Designing a Minibinder Against an Ester Cyclase from Chloroflexota

An isoleucine in the C-terminal loop of this ester cyclase from Chloroflexota anchors a greasy patch, with a proline beside it and charged side chains around the rim. The starting design, a 68-residue minibinder, covers the patch with its second and third helices and the loop between them. All structures and binding outcomes here are computational estimates, and none has been measured.

Target sequence: MSIKENKAVIRRAYDLMNRGDLTGFFHLLAPEYTEHFTDRDMPLKQAKDSNTDFFTAFPDAHATIDDMVAEGDKVAVRETWTGTHRGEYMGIAATRKKINITNTLIVRIAGGKWAELWGTADELRLMRQLGAIPKM

Starting binder: MTLAEKLAMTEAELEAEFVRRHREGHRRNLERFMYESMTPEQREAFIDRQLREAFPNFLEDLREAARQ

Each trial makes a pair of mutations in the reference, the best design so far, and is compared with it.

Trial 1. Changing binder phenylalanine 18 to leucine and phenylalanine 46 to glutamine is predicted to weaken binding greatly. In the reference, Phe18 on helix 2 rests on target Ala93, while Phe46 on helix 3 covers target Ala132, Ile133 and Pro134. The variant has no reliable pose. Leucine is smaller and glutamine is polar, so either may leave hydrophobic surface poorly covered.

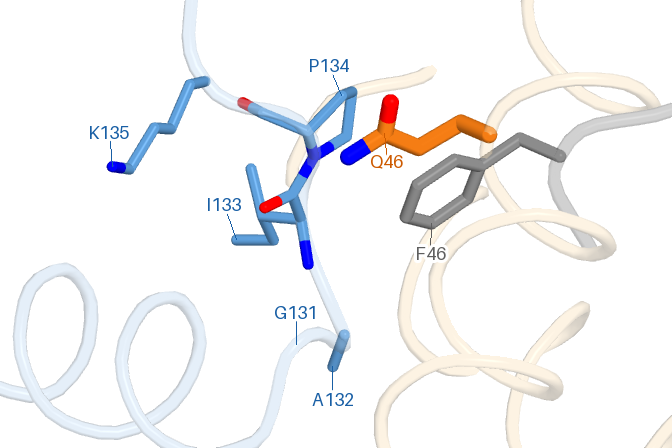
Phenylalanine 46 to glutamine near target Ala132, Ile133 and Pro134, with the old side chain gray, the new one orange and the target blue. Only one of the repeated predictions is pictured each time, with dashes for its possible hydrogen bonds; only those that persist from model to model count as bonds in the text.

Trial 2. With binder histidine 26 to valine and phenylalanine 46 to lysine, the design falls far behind in the prediction. His26, on helix 2, originally lies against target Ile92, but the variant cannot be placed with confidence. Valine is a poor helix former, and lysine brings charge to a nonpolar patch. The repeated loss suggests that position 46 needs a hydrophobic residue, although neither replacement is tested alone.

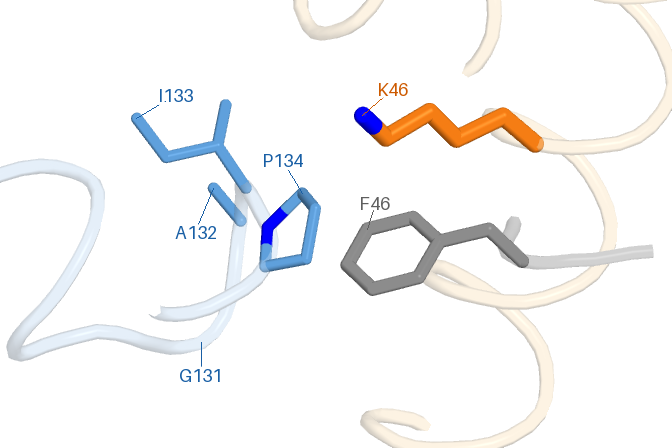
Phenylalanine 46 to lysine beside target Gly131, Ala132, Ile133 and Pro134.

Trial 3. The binder carrying leucine 30 to phenylalanine and arginine 32 to glutamine underperforms badly in silico. Both sites are on helix 2, where Leu30 touches target Ile133 and Arg32 forms salt bridges with target Asp39 and Glu123, close to the like-charged Arg40. No dependable pose emerges. The ring may crowd Ile133, or the lost charge may matter.

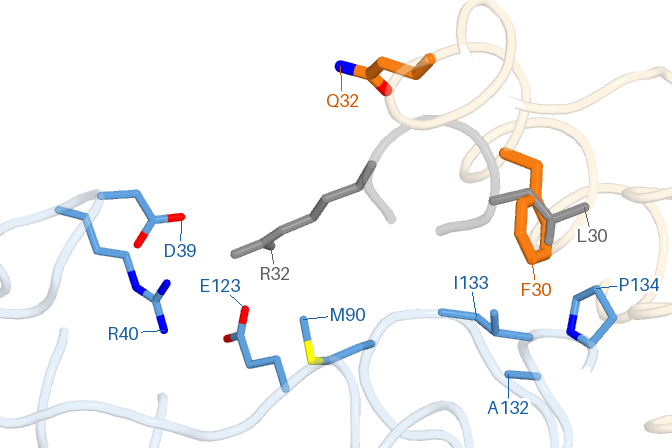
Leucine 30 to phenylalanine and arginine 32 to glutamine, with target Asp39, Arg40, Glu123 and Ile133.

Trial 4. Mutating binder histidine 26 to asparagine and glutamine 50 to phenylalanine leaves predicted binding about the same. The pose, however, changes. Position 26 leaves target Ile92 and only brushes Thr104 and Thr120. Position 50, on helix 3, formerly grazed target Gly131 and now lies against Asp67, Val69, Ala76, Val77, Arg78 and Thr104. An exposed aromatic ring may favor this other surface, but there is no net gain and the reference stands.

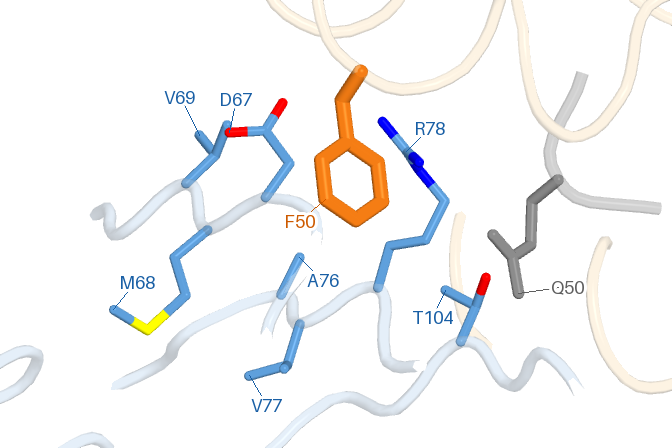
Glutamine 50 to phenylalanine among target Asp67, Val69, Ala76, Val77, Arg78 and Thr104.

Trial 5. Binder phenylalanine 33 to histidine, with alanine 54 to valine, comes out far behind in the prediction. Phe33, on helix 2, sits against target Glu123, Leu124, Met127 and Ile133, whereas Ala54, on helix 3, scarcely reaches target Ala94. The variant's placement is uncertain. Histidine is plausibly too small and polar for this largely hydrophobic surface, though branched valine could also disturb its helix.

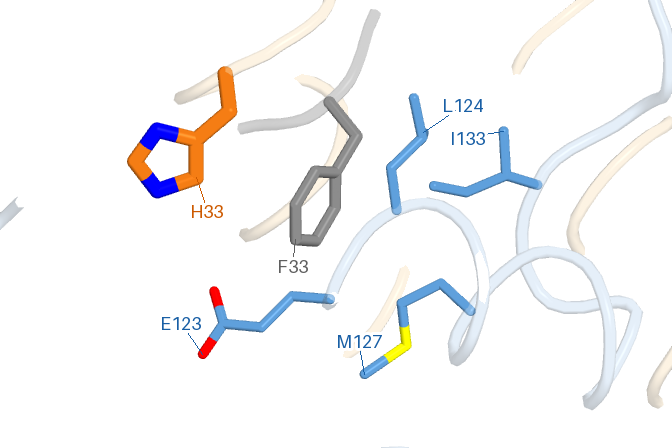
Phenylalanine 33 to histidine facing target Glu123, Leu124, Met127 and Ile133.

Trial 6. When binder arginine 21 goes to tyrosine and glutamate 60 to proline, predicted binding weakens sharply. Arg21 on helix 2 pairs with target Glu88, and Glu60 on helix 3 with target Arg96. Neither replacement can form a salt bridge, and no trustworthy pose remains. Proline, lacking a backbone amide hydrogen, may also break helix 3.

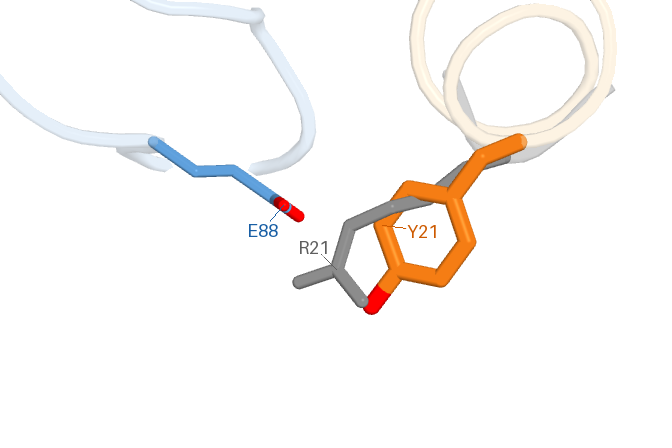
Arginine 21 to tyrosine beside target Glu88.

Trial 7. The design with binder arginine 32 to asparagine and serine 37 to arginine draws level in silico and is not kept. Asn32 gives up the salt bridges to target Asp39 and Glu123, but also removes the like charge near Arg40. Loop position 37 loses its faint touch on target Met136. Elsewhere, binder His26 gains a hydrogen bond to the target's Ala93 backbone as binder Asn29 loses one to the Met90 backbone. Arg32 thus appears dispensable here, which shifts suspicion in trial 3 toward Phe30.

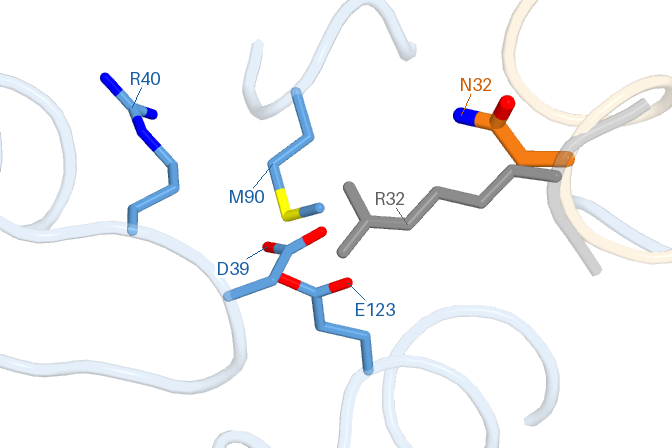
Arginine 32 to asparagine, with target Asp39, Arg40, Met90 and Glu123.

Trial 8. Introducing binder histidine 22 to phenylalanine and glycine 25 to leucine produces a large setback in the prediction. On helix 2, His22 hydrogen-bonds to target Glu88 and contacts Ala93, while Gly25 skims target Met90, Gly91 and Ile92. The variant finds no convincing pose. Phenylalanine cannot supply that hydrogen bond, and leucine probably needs more room than the target loop allows.

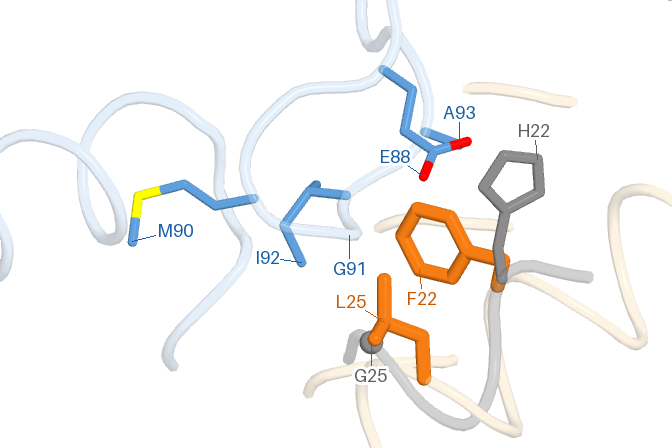
Histidine 22 to phenylalanine and glycine 25 to leucine along target Glu88, Met90, Gly91, Ile92 and Ala93.

Trial 9. Binder asparagine 29 to glutamine and methionine 34 to leucine together underperform by a wide margin in silico. Asn29, on helix 2, hydrogen-bonds to the target's Met90 backbone and touches Ile92 and Met127. Met34, in the loop, leans on target Pro134 and Met136. Both mutations are conservative, yet the pose becomes unreliable. A longer amide or a branched side chain may fit poorly, but the contacts do not settle the cause.

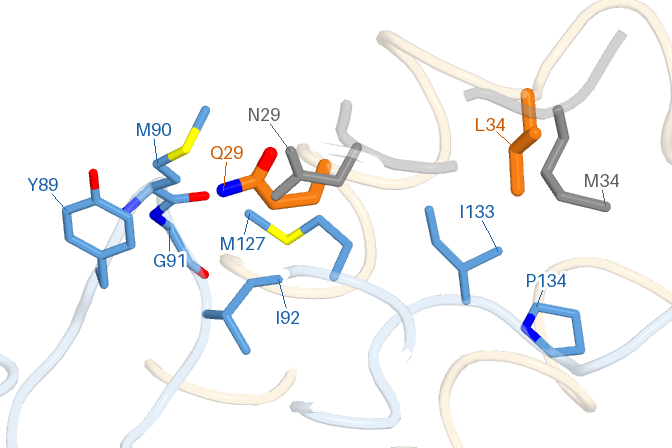
Asparagine 29 to glutamine and methionine 34 to leucine near target Met90, Ile92, Met127 and Pro134.

Trial 10. Changing binder asparagine 29 to phenylalanine and phenylalanine 33 to tyrosine is predicted to strengthen binding. Phe29 trades the backbone hydrogen bond for broad contact with target Met90, Ile92, Glu123, Met127 and Ile133. Tyr33 leaves Met127 but stays against Leu124 and Ile133, and adds a hydrogen bond to Glu123. Binder Arg28 takes over the bond to the Met90 backbone, while the salt bridges from binder Arg21 to target Glu88 and binder Arg32 to target Asp39 disappear. Fuller hydrophobic coverage and the new hydroxyl probably outweigh these losses. This variant becomes the reference.

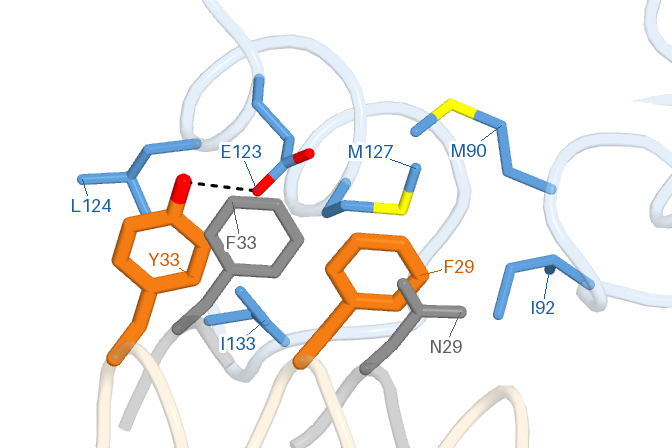
Asparagine 29 to phenylalanine and phenylalanine 33 to tyrosine against target Met90, Ile92, Glu123, Leu124, Met127 and Ile133.

Trial 11. With binder arginine 49 to glutamate and glutamine 50 to arginine, the design comes out ahead in the prediction. The immediate contacts of these helix 3 positions do not explain why: position 49 stays clear of the target, and position 50 still only grazes target Gly131. Elsewhere, binder Arg21 regains target Glu88, binder Asn57 gains a backbone hydrogen bond to target Arg96, and binder Asp61 adds a salt bridge to target Arg86. The rearranged charges may subtly reseat the helix. Both mutations are carried forward.

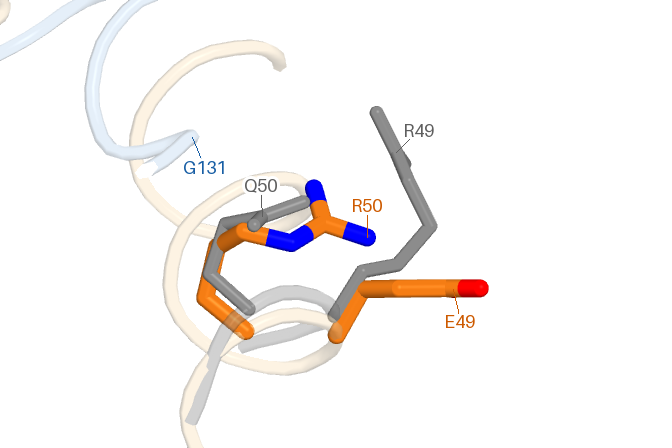
Arginine 49 to glutamate and glutamine 50 to arginine, with target Gly131.

Trial 12. The pairing of binder leucine 30 to phenylalanine with arginine 32 to histidine is predicted to weaken binding severely. The reference has Leu30 on target Ile133 and Arg32 paired with target Glu123, but the variant has no credible pose. Phe30 is common to this trial and trial 3, while asparagine was tolerated at position 32, so crowding at Ile133 is the likelier cause.

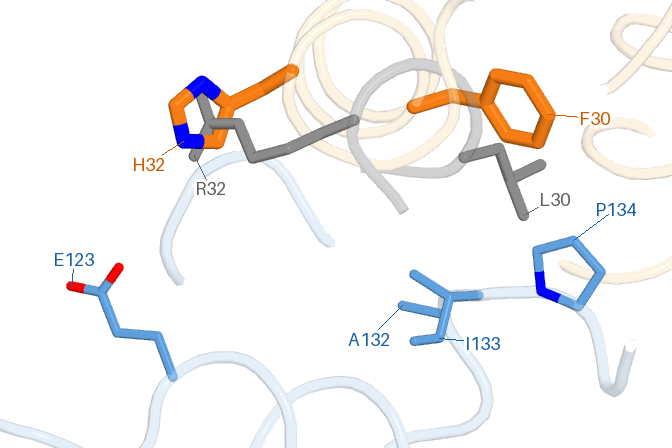
Leucine 30 to phenylalanine and arginine 32 to histidine near target Glu123, Ala132, Ile133 and Pro134.

Trial 13. Mutating binder arginine 21 to leucine and serine 37 to glutamate makes no clear difference in silico. The salt bridge to target Glu88 and the light contact with target Met136 vanish, and neither new residue engages the target. That bridge seems optional, which points toward proline as the larger problem in trial 6. The reference is unchanged.

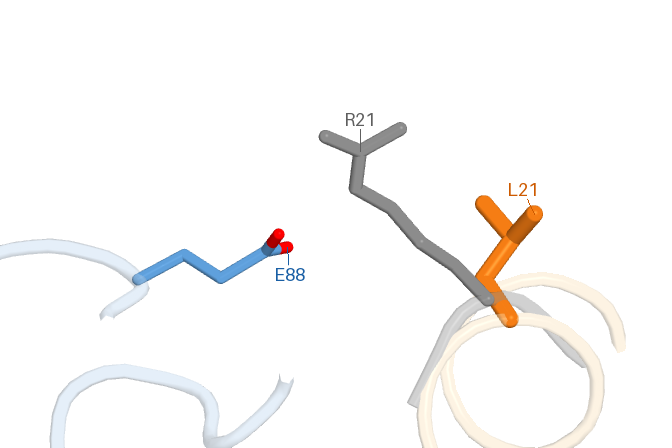
Arginine 21 to leucine beside target Glu88.

Trial 14. Binder arginine 32 to tryptophan, with methionine 38 to phenylalanine, falls far behind in the prediction. Trp32 loses the salt bridge to target Glu123 and makes no lasting contact. In the loop, Phe38 rests on target Pro134 as methionine did, and binder Phe29 picks up contact with target Ile133, which it lacks in the current reference. These modest changes do not account for so large a loss, though the added bulk may be awkward.

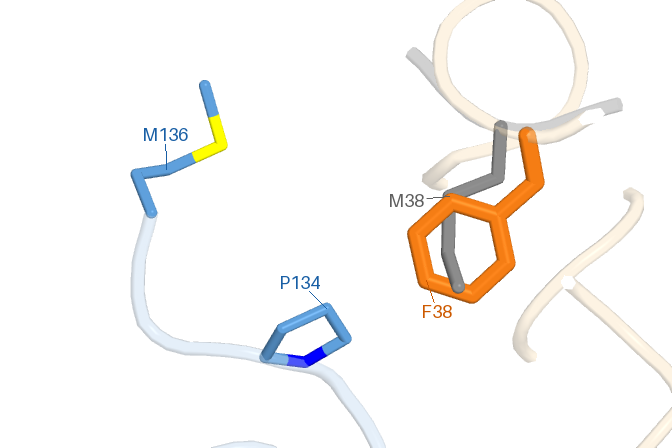
Methionine 38 to phenylalanine beside target Pro134 and Met136.

Trial 15. The variant with binder tyrosine 33 to methionine and asparagine 57 to arginine underperforms in silico. Met33 keeps the packing and reaches target Met127, but cannot hydrogen-bond to Glu123. Arg57 exchanges the hydrogen bonds to target Arg96 for one to the Ala94 backbone, and sets its positive charge beside Arg96. Binder Phe29 also loses target Glu123, and binder Asp61 loses target Arg86. Lost hydrogen bonds and charge repulsion may both contribute.

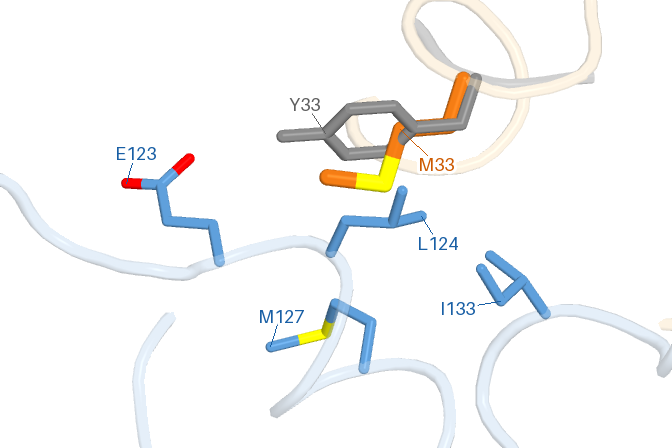
Tyrosine 33 to methionine facing target Glu123, Leu124, Met127 and Ile133.

Trial 16. Changing binder phenylalanine 29 to methionine and aspartate 61 to glutamate is predicted to weaken binding greatly. Met29 retains target Glu123 and Met127 but loses Met90 and Ile92. Glu61 preserves the salt bridges to target Arg86 and Arg96, although binder Asn57 loses its backbone hydrogen bond to Arg96. The reduced coverage at position 29 is a plausible cause, but the longer acid may share responsibility.

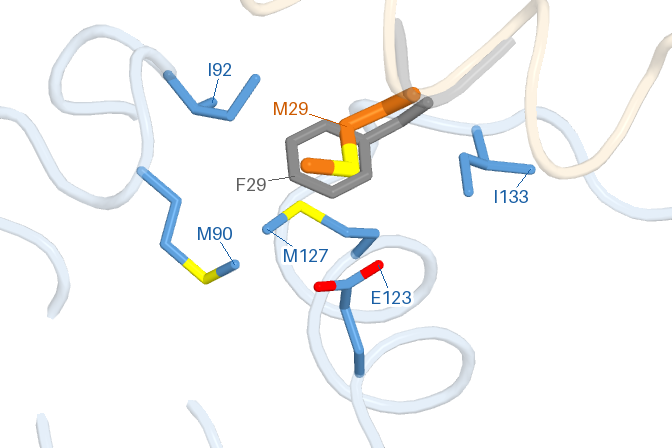
Phenylalanine 29 to methionine among target Met90, Ile92, Glu123, Met127 and Ile133.

The best design overall is that of trial 11, which carries Phe29, Tyr33, Glu49 and Arg50. It has a confidently modelled interface and far outperforms the starting binder in silico.

Final binder: MTLAEKLAMTEAELEAEFVRRHREGHRRFLERYMYESMTPEQREAFIDERLREAFPNFLEDLREAARQ

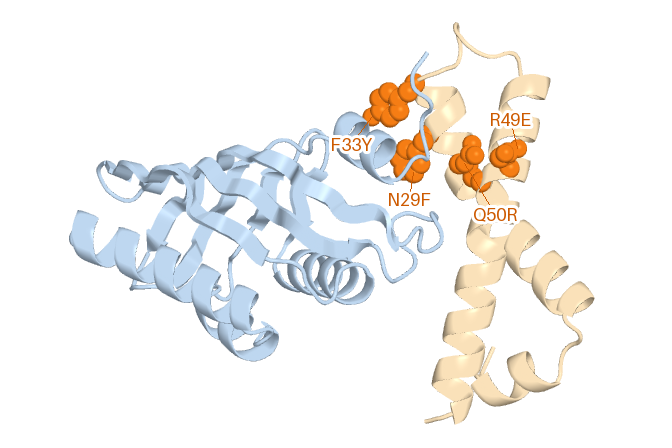
The whole final complex, with the target pale blue, the binder pale orange and the side chains that differ from the start as orange spheres.

Because every mutation comes with a partner, the lessons for single positions are inferences. At the center, the predictions favor binder Phe29 spanning target Met90, Ile92 and Met127, and Tyr33 covering Leu124 and Ile133 while hydrogen-bonding to Glu123. The target's C-terminal loop suits hydrophobic residues of the right size: binder Leu30, Met34, Met38 and Phe46.

At the edges, they favor binder His22 against target Glu88, a small residue at binder position 25, and binder Asn57, Glu60 and Asp61 facing the basic patch of target Arg86 and Arg96. Glu49 and Arg50 appear to help indirectly, while binder positions 21 and 37 tolerate some change. The predictions argue against polar residues at binder position 46, extra bulk at 30, proline in helix 3 and positive charge beside target Arg96.